Engineer: The target is a BrnT family toxin from Acidobacteriota: MKFEWDATNVSHIARHKVTPDEAEQALRNDPFDLCYEMVGGEERWTSIGHADNLRVLLLVWTLRGEEVVRVVTARGASKTAGRVYLREKGFGL
The starting nanobody is: QVQLVETGGGLVQPGGSLRLSCTASGFSYSHGSPTWYRQAPGKQRELVAVIVGMLGDPNYTDSVRGRFTISRDNTKNMVYLQMNSLKPEDTAVYYCNVLRFGSWGQGTQVTVSS

Modelled complex:
């Protein structure tokens, strides 16, 4: 799995205190997909996943080509959504 | 290490049916979104059907709605596409995918012709 990062999406997720490393981890740690939609001819996925330190993130991403993921936005999940996510993953409360 | 194998394609007459299967190894379907795509020669790959997440209802592109059914069996780590009332425009290579991050398989050819 490869990721596309540029100044635009790096700075965008930085507004929500999210790093590229955290976003990549959350998408590699078997995230839950929440939504799919087509926006302007581009697939957009919304997923919830956790960084390696168990920070829970909400991510919007798309595919660029066959194997490249672009993170469109990412932010911390709400407290409620984070608790539900960690419970479903089998982590302690 | 993710491996995807599509099977069940073939040559069928218009109005016929086929059932495609997707075998996946190296991951679990339980949290991902099983998806079927198709690509006709000279065209872009298009989404055909998806189950979004653990609880999502199936979704379909308009051209197959009411004719195709996506399903999964998490105990066997299998995904299926039942295709009924097939039309010549359904002719394509069909690909399964899960979690968006795996490699693509070789696909399975579906040909609908008289």
């Amino acid at each position: 799995m490869k990721f596309e990062w540029d100044a635009t999406n790096v700075s965008h997720i930085a507004r929500h205190k999210v790093t590229p490393d955290e976003a990549e981890q959350a998408l590699r740690n078997d995230p839950f997909d929440l939504c799919y939609e087509m926006v302007g001819g581009e697939e957009r996925w919304t997923s919830i996943g956790h960084a390696d330190n168990l920070r829970v993130l909400l991510l919007v991403w798309t595919l660029r080509g066959e194997e490249v993921v672009r993170v469109v936005t990412a932010r911390g999940a709400s407290k409620t959504a984070g608790r539900v996510y960690l419970r479903e993953k089998g982590f302690g409360l | 290490q993710v491996q995807l194998v599509e099977t069940g394609g073939g040559l069928v007459q218009p109005g016929g049916s086929l059932r495609l299967s997707c075998t996946a190894s190296g991951f679990s379907y339980s949290h991902g979104s099983p998806t079927w795509y198709r690509q006709a020669p000279g065209k872009q790959r298009e989404l055909v059907a998806v189950i979004v997440g653990m609880l999502g209802d199936p979704n379909y592109t308009d051209s197959v709605r009411g004719r195709f059914t996506i399903s999964r069996d998490n105990t066997k780590n299998m995904v299926y596409l039942q295709m009924n009332s097939l039309k010549p425009e359904d002719t394509a290579v069909y690909y399964c995918n899960v979690l968006r991050f795996g490699s693509w398989g070789q696909g399975t050819q579906v040909t609908v012709s008289s």
Where do they meet?

Analyst: Mainly on the target's strands, around F32 to Y36, E43, W45, W61 and E66 in a nearby loop. The nanobody uses its three CDR loops and several framework residues. Numbering is sequential along each chain, not an antibody scheme. All structures and binding effects here are computed, and none has been tested experimentally.

Engineer: What does G32L+S33R+R100K do to the nanobody?

Analyst: In CDR1, G32 grazes target D33, while S33 hydrogen-bonds to D33 and rests against target W45. In CDR3, R100 lies against target W61. The mutant ranks worse and has no reliable placement. Arginine may be too large for the space serine fills, but no swap is isolated.

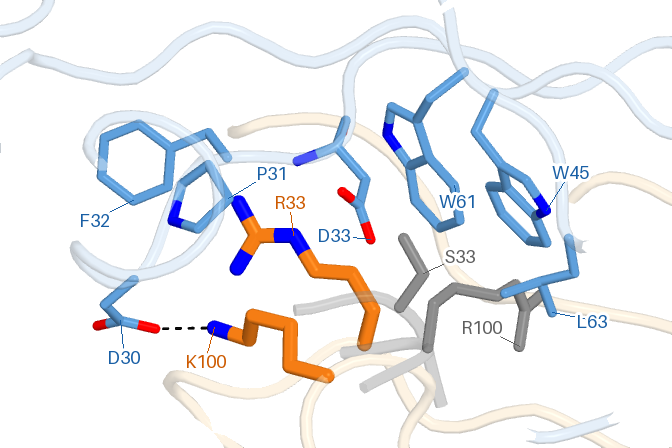
R100K and S33R near target D33, W45 and W61, with old side chains gray, new ones orange and target residues blue. Here and below, any dashes link polar atoms that lie close in one sampled model; only those that persist from model to model count as bonds in the text.

Engineer: And G53D+R100E+S103L?

Analyst: G53, in CDR2, brushes target D33, R100 meets target W61, and S103 has no lasting contact. This is predicted to diminish binding. The model cannot place it with confidence; perhaps the added negative charges suit this acidic surface poorly.

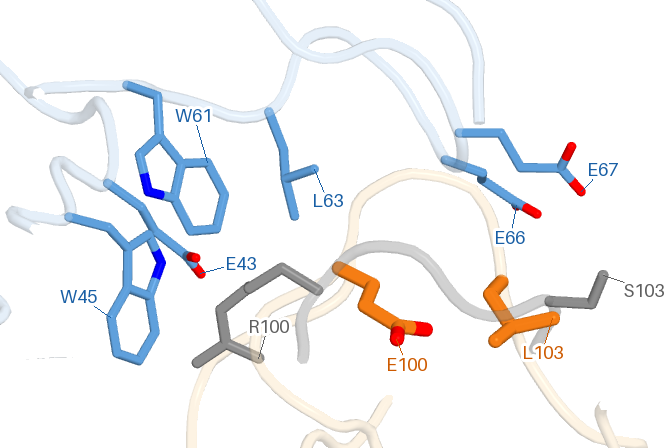
R100E and S103L laid onto the earlier pose, near target W45, W61 and E66.

Engineer: How about H31S+S33H+V52R+F101K?

Analyst: H31 leans on target D30 and F32, S33 bonds to target D33, V52 covers target D33 and C35, and F101 skims target M1 and L27. It is predicted to bind worse. Its position is uncertain, and crowding at binder positions 33 and 52 is one possible cause.

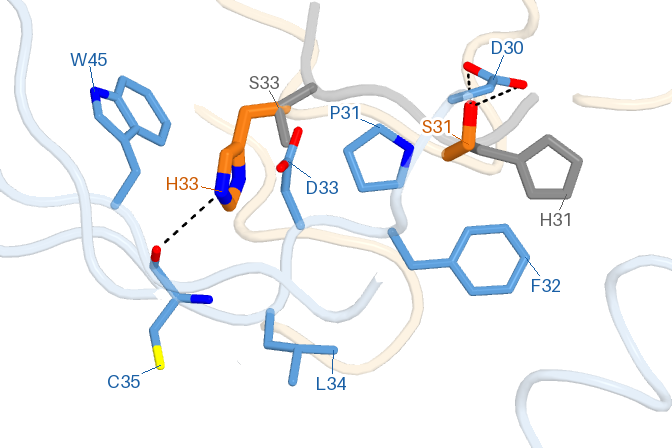
S33H and H31S beside target D30, F32 and D33.

Engineer: What about G102P alone?

Analyst: G102, in CDR3, makes no steady contact. The mutant ranks about the same, so the start remains the running best. Proline grazes target E67 and binder H31 gains a hydrogen bond to target D30, but binder W104 loses its hold on target E66. These changes may cancel.

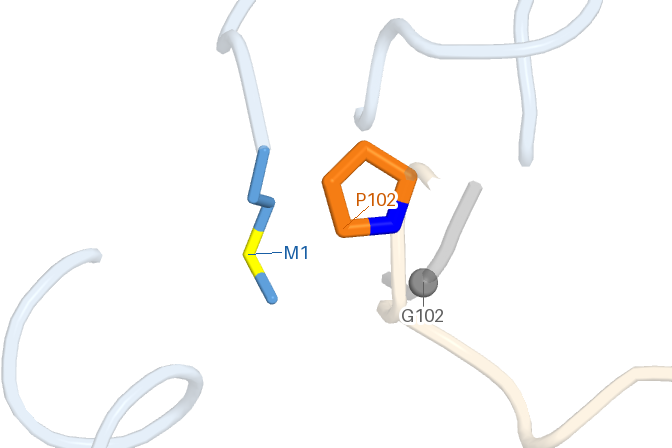
G102P with target M1.

Engineer: What happens with G32Q+S33R+R100N+F101E?

Analyst: G32 and S33 sit at target D33, R100 at target W61, and F101 lightly at target M1 and L27. The combination ranks worse. No dependable arrangement emerges, and although it shares S33R with an earlier mutant, the other swaps could also be responsible.

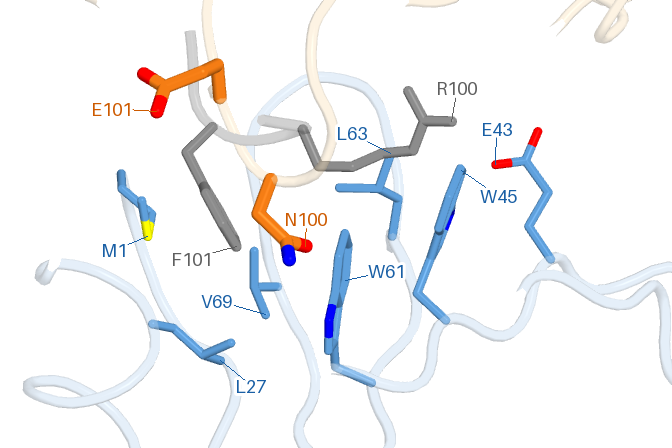
R100N and F101E laid onto the earlier pose, near target M1, L27 and W61.

Engineer: And S33Q+V52M+M54D?

Analyst: S33 and V52 both meet target D33, with V52 also against C35, while M54 has no regular partner. These swaps are predicted to diminish binding. The docking is unresolved, possibly because longer side chains hold the loops away from the target strand.

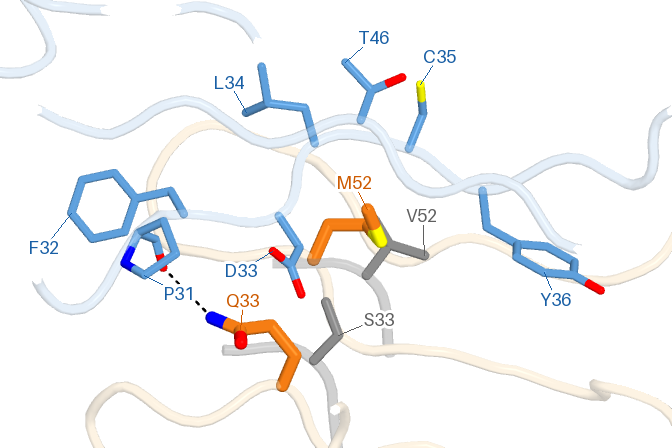
V52M and S33Q along target D33, L34 and C35.

Engineer: How does G32S+S33T+R100S fare?

Analyst: It alters the two CDR1 residues at target D33 and the arginine against target W61. It is predicted to bind worse, with no trustworthy placement. Threonine keeps a hydroxyl, but its branch may fit poorly, or the missing arginine may matter.

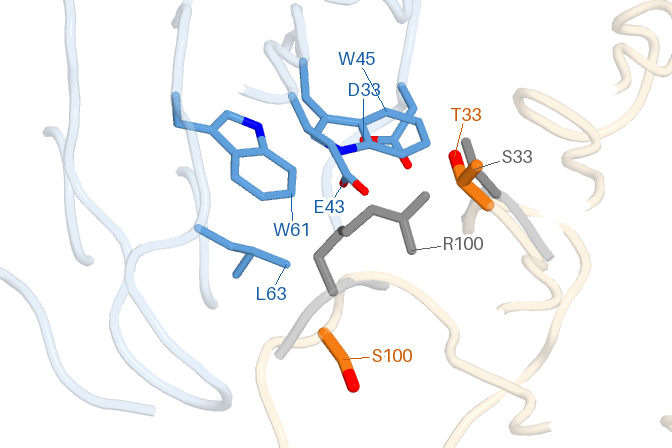
R100S and S33T laid onto the earlier pose, near target D33, W45 and W61.

Engineer: What about M54F+R100W+S103H?

Analyst: Of these, only R100 has a steady partner, target W61. The mutant ranks worse. Aromatic rings can stack with tryptophan, but the model settles on no clear complex, so contacts cannot explain the result.

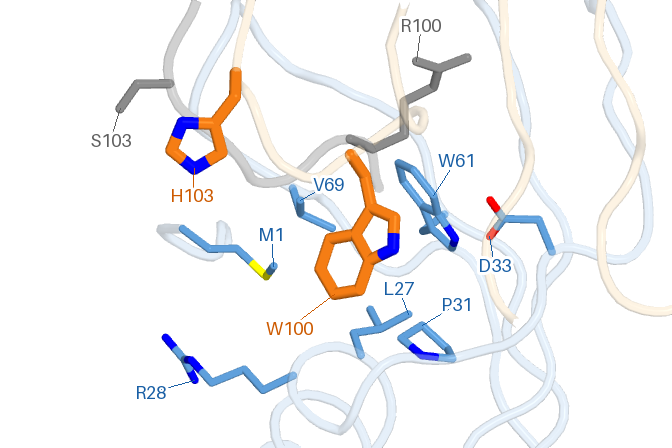
R100W and S103H near target M1, L27 and W61.

Engineer: And V50P+V52I+G53F+R100K?

Analyst: V50 lies against target W45, V52 against target D33 and C35, G53 just reaches D33, and R100 meets target W61. The ranking is essentially unchanged, and the start stays the running best. The nanobody docks differently: I52 meets target L34, K100 meets target M1, and P50 and F53 lack steady contacts. That says little about whether these swaps suit the original pose.

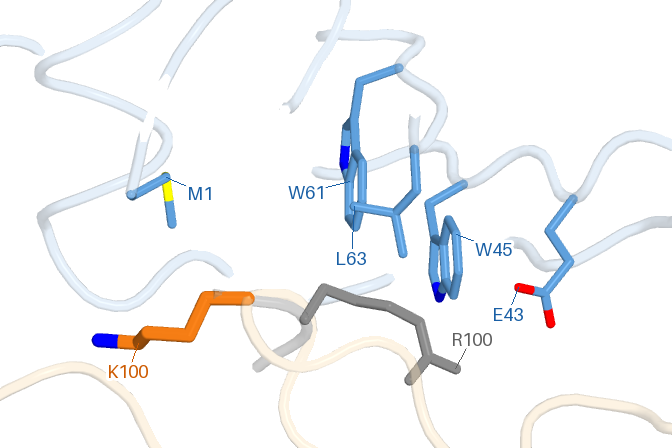
R100K with target M1, W45 and W61.

Engineer: What does G32R do alone?

Analyst: G32 has only its faint contact with target D33. The swap is predicted to boost binding and becomes the running best. Arginine forms a salt bridge with target D30, and that charge pairing probably accounts for the gain over glycine.

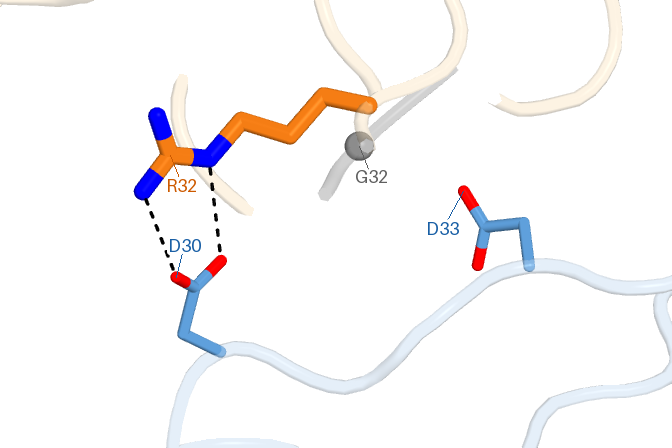
G32R with target D30 and D33.

Engineer: From there, how about R32W+S33A+L99P+G102P?

Analyst: R32 holds that salt bridge, S33 touches target D33 and W45, L99 lies against target W45 and W61, and G102 is free. The mutant ranks better and is the new running best.

W32 merely brushes target D33, but binder Y29 now rests against target D30, and binder S30 and H31 make backbone hydrogen bonds to it. A33 makes a backbone bond to target D33, P99 keeps both tryptophan contacts, and P102 meets target L63 and E66. Binder R45 loses close contact with E66, as F101 does with D30. CDR1 seems better seated and the prolines may steady CDR3, though the credit cannot be divided.

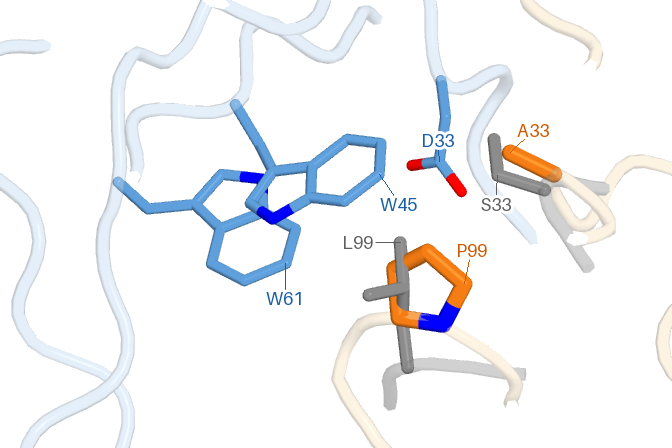
L99P and S33A against target D33, W45 and W61.

Engineer: And Y29Q+W32Y+V50H+P99F?

Analyst: Y29 rests against target D30, W32 skims target D33, V50 meets target W45, and P99 meets W45 and W61. This is predicted to bind far worse, and no convincing pose remains. Bulky rings at binder positions 50 and 99 might crowd the tryptophans, though the CDR1 swaps may contribute.

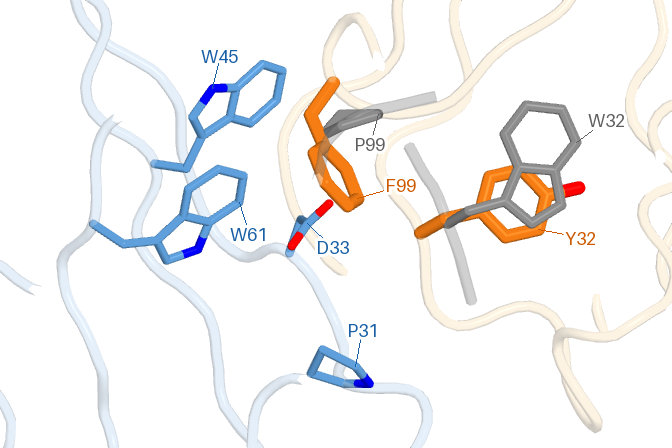
P99F and W32Y near target D33, W45 and W61.

Engineer: What about G53D by itself?

Analyst: In the running best, G53 shares a backbone-to-backbone hydrogen bond with target D33. The swap ranks worse. That bond survives, but binder H31 loses contact with target K89. A carboxylate near the target's aspartate may be unfavorable, or the loop may need glycine's flexibility.

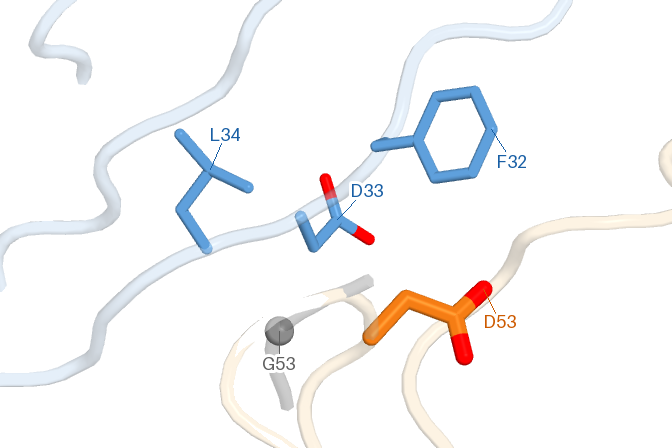
G53D beside target F32, D33 and L34.

Engineer: And P99R?

Analyst: P99 sits against target W45 and W61. Arginine there is predicted to diminish binding. It touches both tryptophans too, but neighboring binder R100 loses target L27 and W61. The long side chain, or the loss of proline's rigidity, probably unsettles that neighbor.

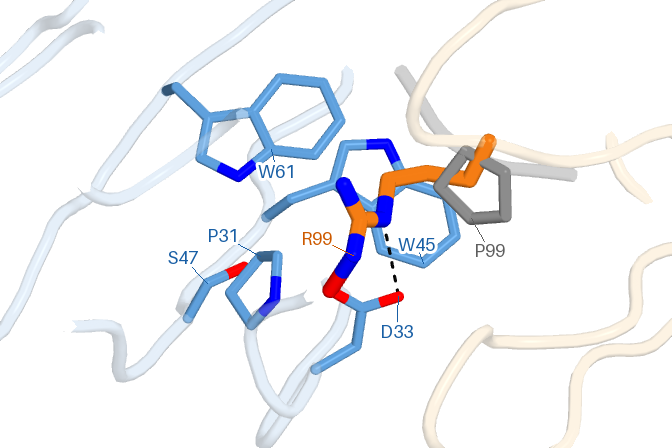
P99R among target D33, W45 and W61.

Engineer: How does S28T+V52T+F101L fare?

Analyst: S28 has no steady contact, V52 lies along target L34 and C35, and F101 touches target M1. The mutant is predicted to bind better and takes over as the running best. T52 keeps valine's contacts and adds a hydrogen bond to the backbone of L34. T28 grazes target D30, L101 has no steady partner, and binder A33 gains target W45. Threonine offers valine's shape plus a hydroxyl, a plausible explanation, though that swap is not isolated.

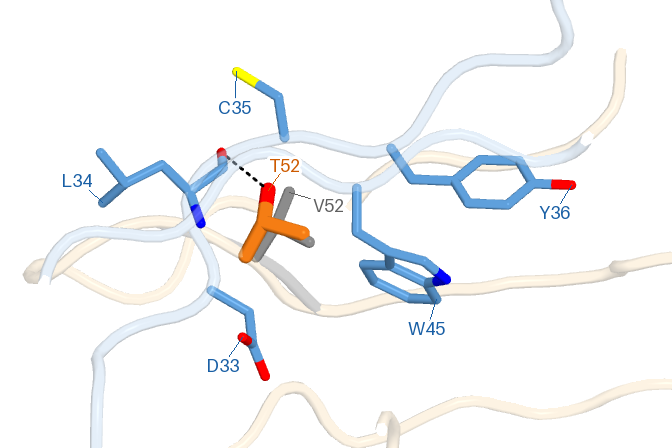
V52T along target L34, C35 and Y36.

Engineer: What about S30R+T52V+G53I+M54F?

Analyst: S30 hydrogen-bonds to target D30, T52 to the backbone of target L34, and G53 to the backbone of target D33. M54 nestles against target F32 and V84. The mutant ranks far worse.

R30 keeps only the backbone bond, V52 loses the bond to L34, and F54 leaves F32 and V84 for L34. I53 keeps its backbone bond and touches F32. Binder H31 loses target K89 but bonds to D30, and binder V50 gains target Y36. The lost side-chain bonds and methionine contacts likely outweigh those gains.

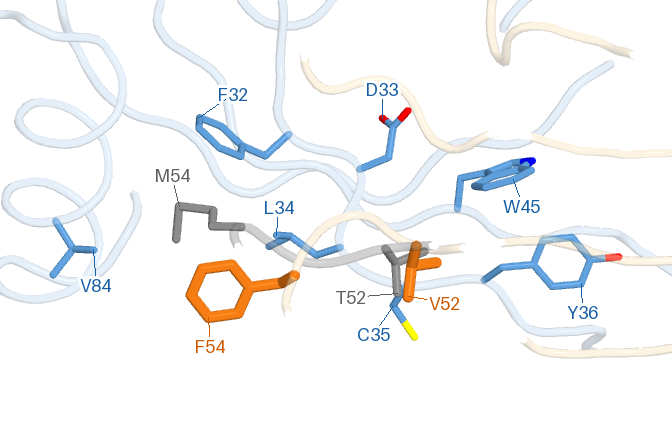
T52V and M54F near target F32, L34, C35 and V84.

Engineer: And W32R?

Analyst: W32 only lightly touches target D30, P31 and D33. The swap is predicted to bind worse. The salt bridge to D30 returns, but binder Y29 loses target R28 and D30, and binder S30 loses its backbone bond to D30. Arginine outranks glycine in the starting loop, yet here tryptophan seems to help its neighbors sit better, which may be worth more than the bridge.

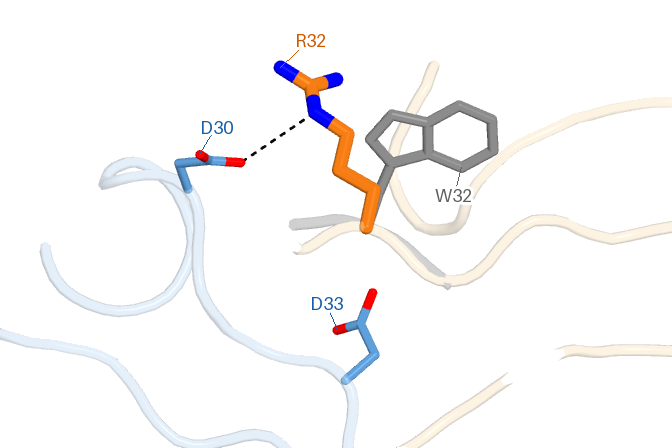
W32R with target D30 and D33.

Engineer: Which design comes out best overall?

Analyst: The one carrying S28T+G32W+S33A+V52T+L99P+F101L+G102P. It ranks far better than the start, although confidence in its predicted interface is only moderate. Its sequence is: QVQLVETGGGLVQPGGSLRLSCTASGFTYSHWAPTWYRQAPGKQRELVAVITGMLGDPNYTDSVRGRFTISRDNTKNMVYLQMNSLKPEDTAVYYCNVPRLPSWGQGTQVTVSS

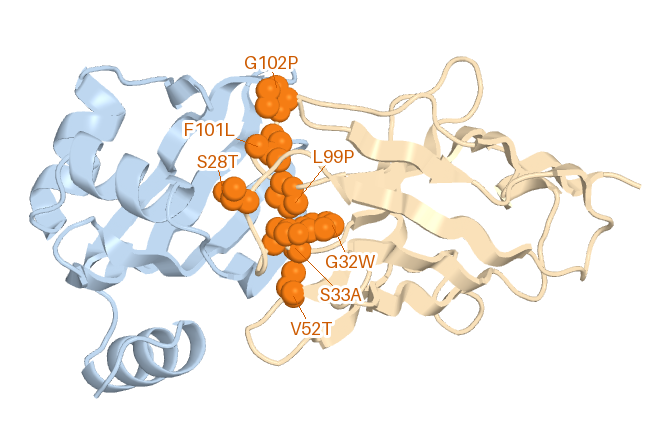
The whole final complex, with the target pale blue, the binder pale orange and side chains that differ from the start as orange spheres.

Engineer: What does this target want from a binder?

Analyst: The predictions favor close backbone contact along target D30 to C35. In the binder, Y29, S30 and H31 gather around target D30, apparently supported by tryptophan at 32. Small residues at 33 and 53, alanine and glycine, make backbone bonds to target D33. Threonine at 52 bonds to target L34, and flexible, hydrophobic M54 fits against target F32 and V84.

The target's W45 and W61 appear to suit compact nonpolar partners, binder V50 and P99. Binder R100 lies against W61 and forms a salt bridge with target D33. In the framework, Y37 bonds to target E43, L47 covers target Y36, and R45 and W104 hold target E66.

The predictions argue against aspartate at binder position 53, arginine at 99, and a salt bridge at 32 that costs its neighbors their contacts. Larger residues at 33 and replacements for R100 also look unpromising, though that evidence comes only from combined swaps.